A glutamate on a long, acidic loop is the landmark of this site, with all three of the nanobody's CDRs gathered around it. The target is a DUF6881 domain-containing protein from Actinomycetes, and the sequence here may be just one domain of it.

Target: MRYLRVEWHHDFPEEPVKLYSEIDDEGYELRKVQVFRDERLERADAETETAATGLSEVPIGPVEEIDAQEEFSASTITRAEFEHIWSRAAGPGDEPGPVTR

Starting nanobody: EVQLVESGGGLVQPGGSLRLSCAASGFTFSEYSMSWVRQAPGKGLEWIGRIRISGLTVYNPSLESLVTISRDNSKNTLYLQMNSLRAEDTATYYCARYVMSFIPPSNLDGLDVWGQGTTVTVSS

Computed backbone of the complex, before any changes:
Amino acid sequence: MRYLRVEWHHDFPEEPVKLYSEIDDEGYELRKVQVFRDERLERADAETETAATGLSEVPIGPVEEIDAQEEFSASTITRAEFEHIWSRAAGPGDEPGPVTR
Amino acid sequence: EVQLVESGGGLVQPGGSLRLSCAASGFTFSEYSMSWVRQAPGKGLEWIGRIRISGLTVYNPSLESLVTISRDNSKNTLYLQMNSLRAEDTATYYCARYVMSFIPPSNLDGLDVWGQGTTVTVSS
């Protein structure tokens, strides 16, 4: 089990700028969180996804291969770091960022 | 050779319904996610929705009330059911094979095989 954070460097207003992934030992995503330019969070797992956020159907390679690409910065993170962002995303279609209560 | 062939297009009156089919060949249909896309005359491509290998469907929010995507793996066929059609739904409708990658492509970029399209005209 490994956990990744990937920063995607681009100027598109509608695409995610950060992706967080929980990846099994065979390289398949189990959970994903995407952070968009407006700070909105979306998450996905095997049973739930959104129009913009869903699990890869292709195995994820080494983090070094992602990080080597000019438009990405990628690193391994801890499970605790992943669980934190996962809980912030609160499920598909949640409102952006902290809510005013 | 990987092929997708749409059918079921034609002339339909406003308020009508239509079911489009997409016959797949040359690949293991049950192992791929699929999408529907349309293009109105003189307009850009508009993503309608996708269906995953598991059967999970996701729709363009602006079209969600009009459309239902389904698949029959035993017949290698993808379907698009459209209801309450309006003149603005006049378009060429394409099916396409979709691959969701780790950095997900936009809903129009992950489409590696396309059909030739079938034309739907909504008019009195």
């Amino acid at each position: 089990m490994r956990y990744l954070r990937v920063e995607w460097h681009h100027d598109f207003p509608e695409e995610p700028v950060k992706l967080y992934s929980e990846i099994d030992d065979e390289g398949y995503e189990l959970r994903k969180v995407q952070v968009f330019r407006d700070e909105r969070l979306e998450r996905a797992d095997a049973e739930t996804e959104t129009a913009a956020t869903g699990l890869s159907e292709v195995p994820i390679g080494p983090v070094e291969e992602i990080d080597a690409q000019e438009e990405f910065s990628a690193s391994t993170i801890t499970r605790a770091e992943f669980e934190h962002i996962w809980s912030r995303a609160a499920g598909p279609g949640d409102e952006p960022g902290p809510v005013t209560r | 050779e990987v092929q997708l062939v749409e059918s079921g297009g034609g002339l339909v009156q406003p308020g009508g319904s239509l079911r489009l089919s997409c016959a797949a060949s040359g690949f293991t249909f049950s192992e791929y996610s699929m999408s529907w896309v349309r293009q109105a005359p003189g307009k850009g491509l508009e993503w309608i929705g996708r269906i995953r290998i598991s059967g999970l469907t996701v729709y363009n929010p602006s079209l969600e009330s009009l459309v239902t995507i389904s698949r029959d793996n035993s017949k290698n066929t993808l379907y698009l059911q459209m209801n309450s059609l309006r003149a603005e739904d006049t378009a060429t409708y394409y099916c396409a094979r979709y691959v969701m990658s780790f950095i997900p492509p936009s809903n129009l970029d992950g489409l590696d095989v396309w059909g030739q399209g079938t034309t739907v005209t909504v008019s009195s």

All structures and binding outcomes below are computed, not measured. Numbering runs sequentially along each chain and follows no antibody scheme.

That glutamate is target Glu57, and in the starting design it meets binder Ser33, Arg52 and Met100. Earlier in the same loop, target Glu49 to Ala51 lie against the binder's CDR2 and framework Trp47. Binder Phe102 and Ile103, in CDR3, reach over to the target's strands. Each mutant is built on the best design so far and compared with it.

With Leu56→Phe, predicted engagement of the target wanes sharply. The CDR2 leucine rests against target Glu49, whereas the mutant has no reliable bound structure. A rigid ring may be too bulky beside a glutamate that also pairs with binder Arg50 and Arg52.

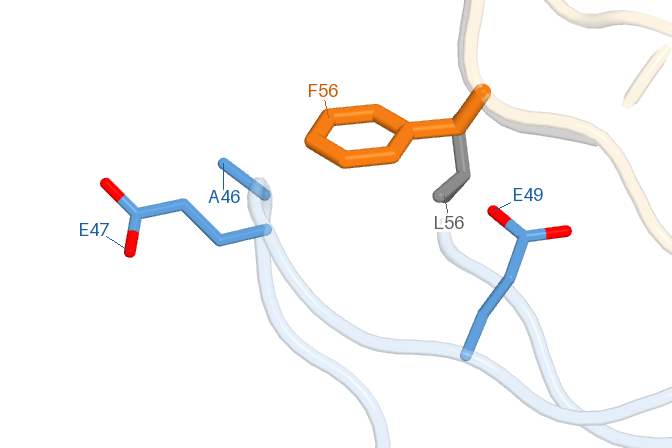
Leu56→Phe laid onto the earlier design's pose, with the old side chain in gray, the new one in orange, and target Ala46, Glu47 and Glu49 in blue. The close-ups each come from a single predicted structure, whose polar contacts are dashed; some don't hold up in repeat predictions, and the text doesn't count them.

The computed outcome of Phe102→Asn is a large loss of binding. This CDR3 phenylalanine nestles among target Val6, Ser21, Glu29, Lys32, Ile60 and Ile66, while its backbone hydrogen-bonds to target Lys32 and Ser56. The mutant cannot be placed with confidence, probably because a small polar amide fills this partly greasy hollow poorly.

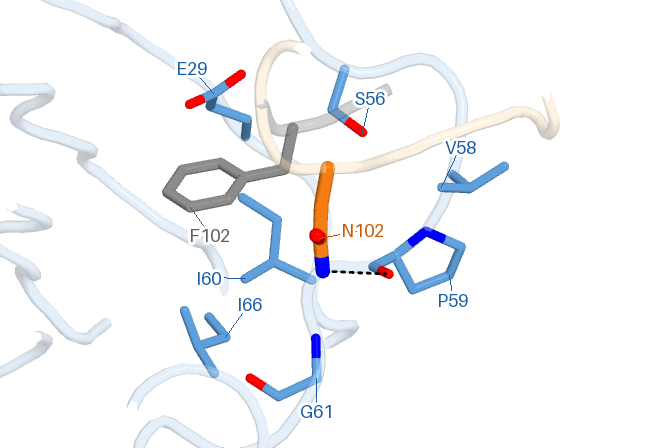
Phe102→Asn, with target residues including Glu29, Ser56, Ile60 and Ile66.

Adding Ser33→Lys to the binder is expected to make binding much weaker. The CDR1 serine hydrogen-bonds to target Glu57, and with lysine no convincing complex emerges. A positive charge looks attractive next to a glutamate, but a gap that a short hydroxyl already spans likely has no room for so long a side chain.

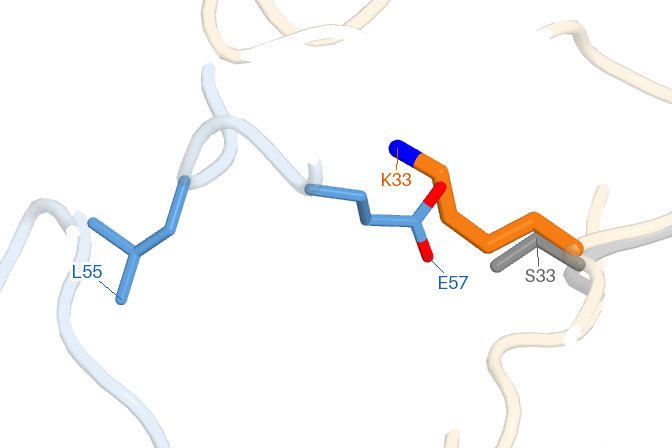
Ser33→Lys overlaid on the earlier pose, beside target Leu55 and Glu57.

Modelled engagement falls steeply for Ile103→Asp. The CDR3 isoleucine lies against target Val6 and Phe72, and the aspartate mutant's position is uncertain. Pressing a carboxylate onto nonpolar side chains strips away its water with little in return, and the target's overall negative charge may add to the cost.

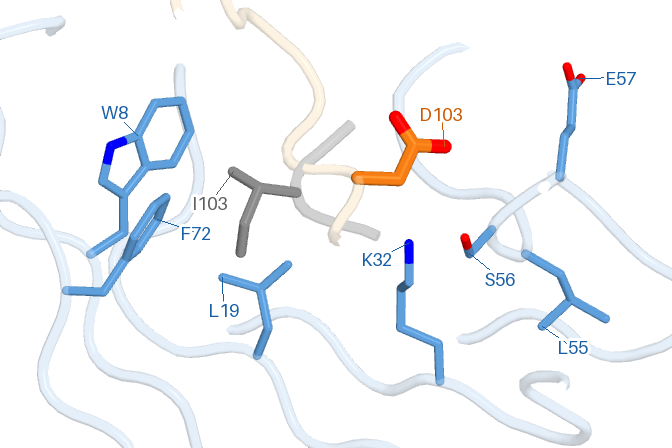
Ile103→Asp among target residues including Trp8, Leu19, Lys32 and Phe72.

For Arg52→Asn, the predicted result is a loss of binding. This CDR2 arginine lies along target Glu49 and Glu57, forms salt bridges with them, and hydrogen-bonds to the backbone of target Leu55. The mutant gives no dependable contacts to read, but asparagine presumably lacks the charge and reach to tie those parts of the loop together.

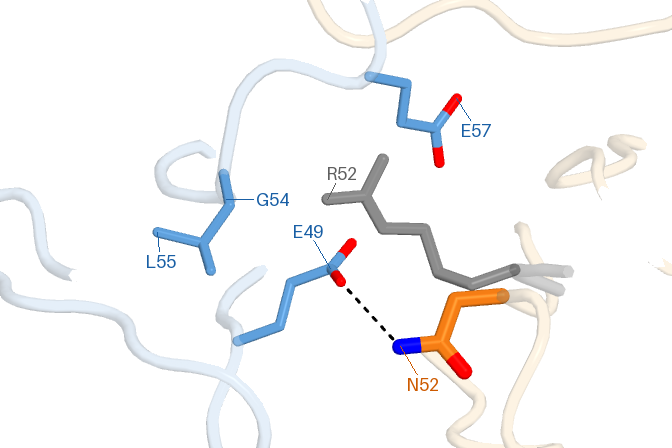
Arg52→Asn, with target Glu49, Gly54, Leu55 and Glu57.

Introducing Ile53→Phe is predicted to weaken binding. The CDR2 isoleucine only grazes target Glu57, while the phenylalanine presses against it, so the contacts alone don't explain the drop. One possibility is that the ring crowds a carboxylate that is better served by water and polar partners.

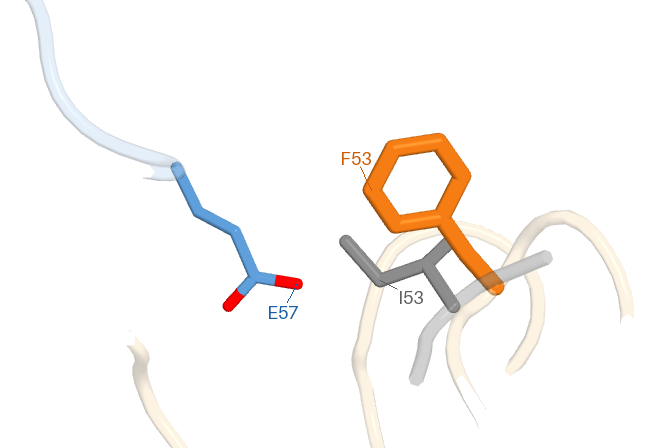
Ile53→Phe next to target Glu57.

Engagement by the Arg52→Gly mutant drops heavily in the calculation. Glycine removes the whole side chain that links target Glu49, Leu55 and Glu57, and no trustworthy pose remains. Together with the asparagine result, this suggests that the arginine's length and charge matter, and glycine may also loosen CDR2.

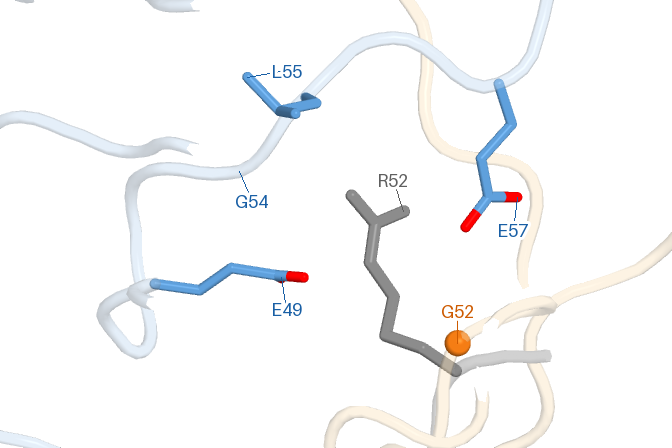
Arg52→Gly, shown with target Glu49, Gly54, Leu55 and Glu57.

The modelled outcome of Asn107→Met is no real change in binding. The CDR3 asparagine hardly reaches target Ala51, whereas methionine settles against it, and binder Leu56 picks up a contact with target Glu47. These additions apparently bring little net benefit, and the change is not kept.

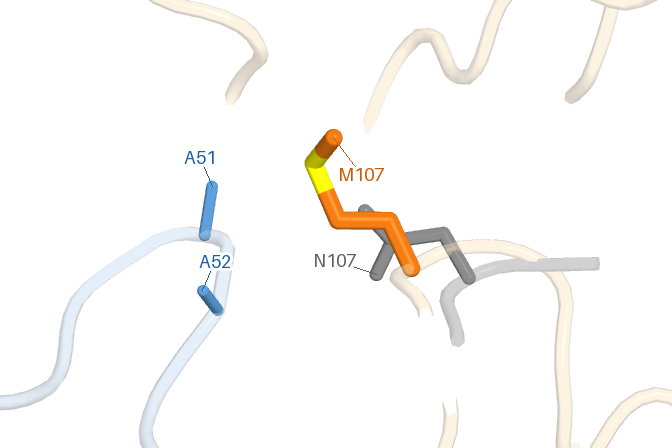
Asn107→Met beside target Ala51 and Ala52.

Putting Ser106→Asn into the binder is expected to make binding weaker. This CDR3 serine has only a glancing contact with target Glu15, and the mutant has no well-defined placement. So faint a contact doesn't account for the loss, though the loop may prefer a small residue here.

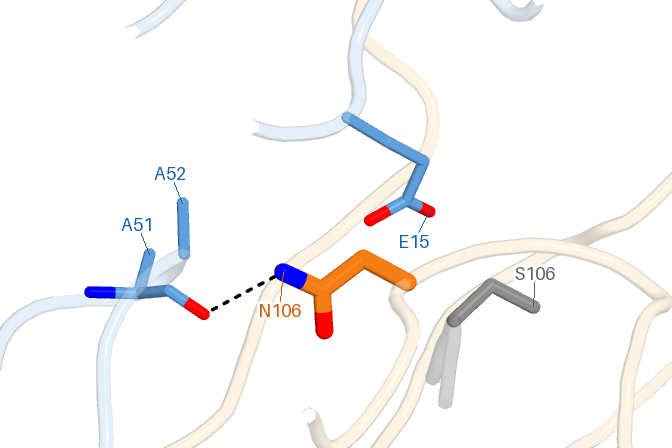
Ser106→Asn, with target Glu15, Ala51 and Ala52.

With Ser101→Arg, predicted engagement of the target intensifies. The CDR3 serine just brushes target Lys32 and Ser56, and arginine does the same while also skimming target Val58. Binder Leu56 gains a contact with target Glu47, but that also appears with Asn107→Met, to no net effect. The contacts offer no clear explanation, so my guess is a longer-range attraction to the acidic target. This becomes the best design so far, and Arg101 is carried forward.

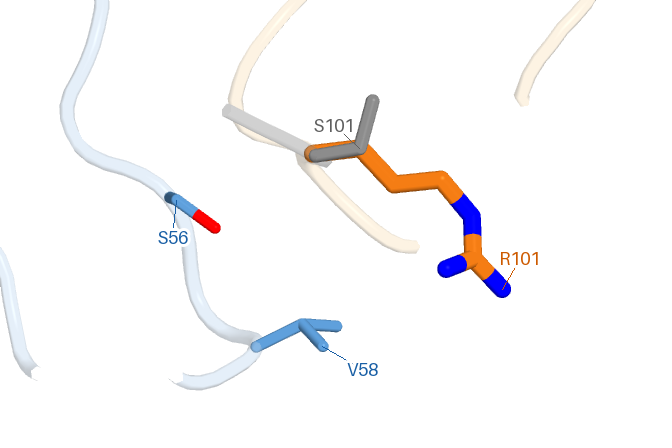
Ser101→Arg alongside target Ser56 and Val58.

The computed result of Pro104→Phe is a major loss of binding. In the best design so far, this CDR3 proline sits against target Gln34, but with phenylalanine the nanobody finds no credible seat. Proline restricts the backbone and may hold neighbouring Phe102 and Ile103 in position, a job that a bulky aromatic residue would do poorly.

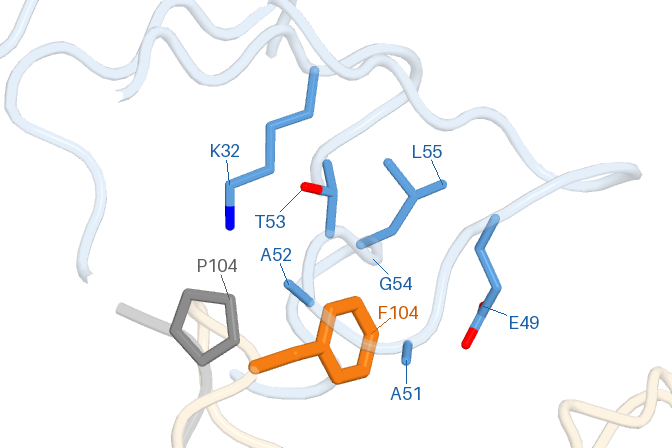
Pro104→Phe superimposed on the earlier pose, with target residues including Lys32, Glu49, Ala52 and Leu55.

Adding Met100→Gln is predicted to make binding far weaker. This CDR3 methionine lies across target Gly54 and Glu57, and its backbone hydrogen-bonds to that glutamate's backbone and side chain. The mutant's arrangement on the target is unresolved. Glutamine is similar in length and has the same backbone groups, which points to methionine's nonpolar character as the missing ingredient.

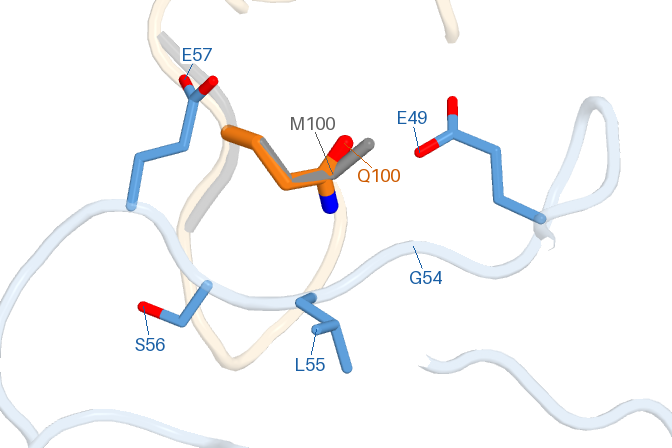
Met100→Gln, with target Glu49 and the stretch from Gly54 to Glu57.

Modelled engagement also wanes sharply with Pro104→Val. Where proline leans on target Gln34, valine yields no reliable complex. Since valine is nonpolar and close to proline in size, bulk alone is unlikely to explain both mutants at this position. Loss of proline's backbone constraint would fit both.

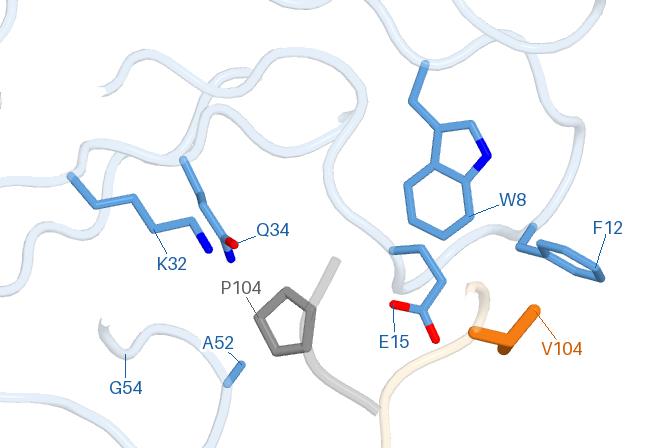
Pro104→Val laid onto the earlier pose, near target residues including Trp8, Phe12, Lys32 and Gln34.

The predicted outcome of Phe102→Ser is a severe loss of binding. In the Arg101 background, the phenylalanine touches target Val6, Leu19, Glu29, Lys32 and Ile60, while the serine mutant cannot be positioned with any certainty. As with asparagine, a small polar side chain probably leaves the hollow unfilled.

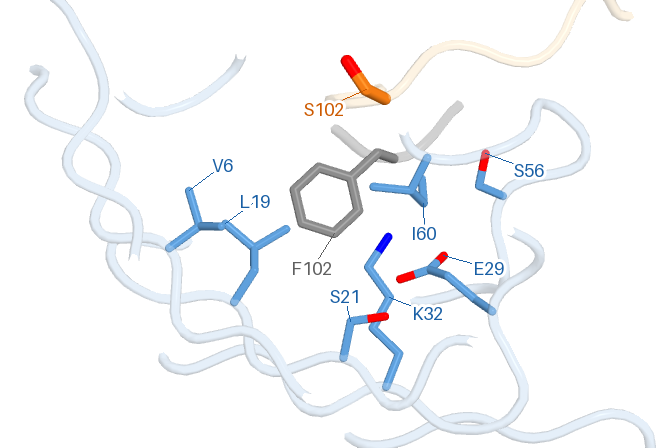
Phe102→Ser overlaid on the earlier pose, among target residues including Val6, Leu19, Lys32 and Ile60.

Introducing Ile103→Ser is expected to weaken binding greatly. The isoleucine now contacts target Trp8, Leu19 and Phe72, and serine gives no convincing bound structure. Serine is uncharged, so repulsion cannot be the whole story at this position. What it shares with aspartate is the loss of hydrophobic bulk, the likelier common cause.

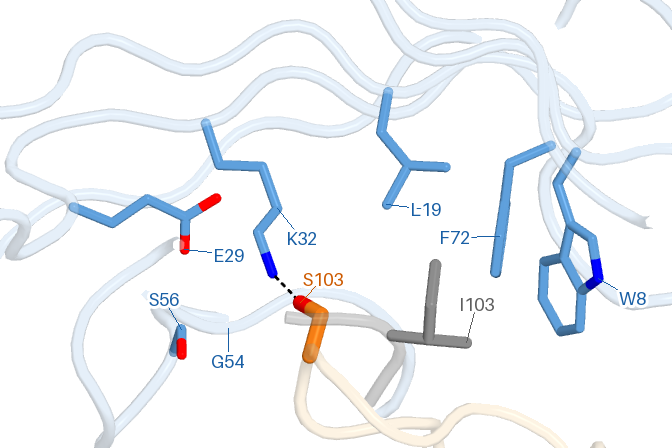
Ile103→Ser, with target residues including Trp8, Leu19 and Phe72.

Computed engagement falls a long way with Met100→Asn. Methionine covers target Gly54 and Glu57, but the mutant's contacts cannot be assigned reliably. Both amides fare badly despite their different lengths, which supports the idea that a flexible, nonpolar side chain seats this part of CDR3 and may shelter its backbone hydrogen bonds.

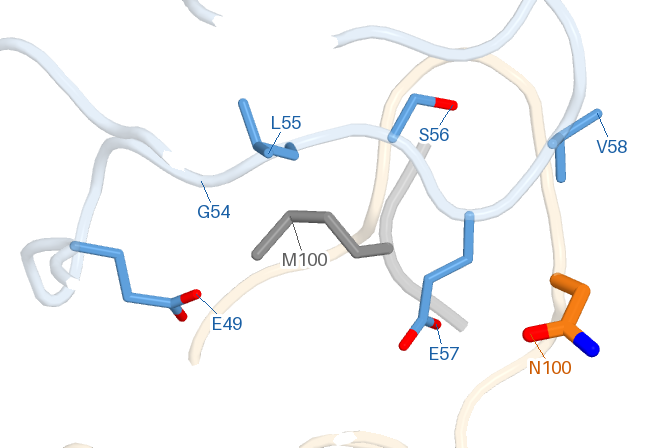
Met100→Asn superimposed on the earlier pose, with target Glu49 and Gly54 through Val58.

The predicted outcome of Pro105→Arg is a gain in binding. This CDR3 proline has no consistent contact with the target, whereas arginine lies against target Trp8 and forms a salt bridge with target Glu71. Elsewhere, binder Met100 regains contact with target Leu55, and binder Phe102 loses touch with target Leu19. The gain plausibly comes from arginine's long chain and flat, charged tip, which suit an aromatic ring with an acid nearby. The change is kept.

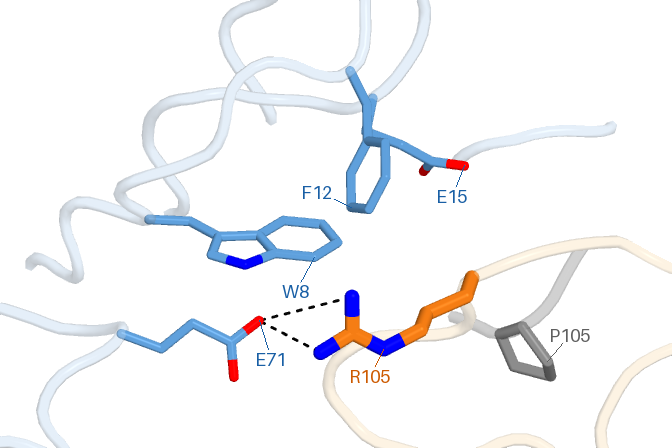
Pro105→Arg, with target Trp8, Phe12, Glu15 and Glu71.

The best design overall is the starting nanobody with Ser101→Arg + Pro105→Arg. Its predicted binding is far better than that of the start, although the modelled interface is only moderately confident.

Final nanobody: EVQLVESGGGLVQPGGSLRLSCAASGFTFSEYSMSWVRQAPGKGLEWIGRIRISGLTVYNPSLESLVTISRDNSKNTLYLQMNSLRAEDTATYYCARYVMRFIPRSNLDGLDVWGQGTTVTVSS

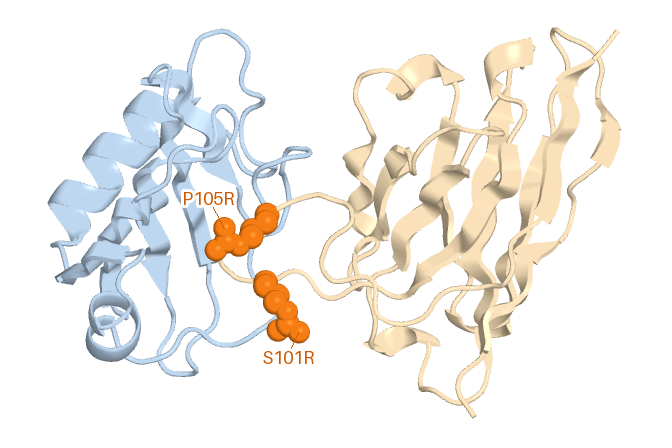
The whole final complex, with the target in pale blue, the binder in pale orange, and the side chains from Ser101→Arg + Pro105→Arg as orange spheres.

For your own designs against this target, the predictions favor a hydrophobic core in CDR3. On the binder, that means a flexible nonpolar Met100 along target Gly54, Leu55 and Glu57, an aromatic Phe102 against target Val6, Glu29, Lys32 and Ile60, and an aliphatic Ile103 against target Trp8 and Phe72. Proline is preferred at binder position 104, probably to shape the loop.

They also favor well-placed positive charge around that core. Binder Arg50 pairs with target Glu49, Arg52 with target Glu49 and Glu57, and Arg105 with target Glu71 beside Trp8, while Arg101 helps without an evident salt bridge. Binder Ser33 supplies a small hydrogen-bonding partner for target Glu57, and binder Trp47, Leu56 and Val58 cover the target loop between Glu47 and Ala51. The roles of binder Trp47, Arg50 and Val58 rest on modelled contacts alone, since no mutant tests them.

What the predictions disfavor in the binder is a polar residue at 100, 102 or 103, a short neutral one at 52, or giving up the proline at 104. Be wary too of extra bulk at 33, 53, 56 and 106. Even on so acidic a target, lysine at 33 fares badly, so positive charge seems to pay only where the side chain has room.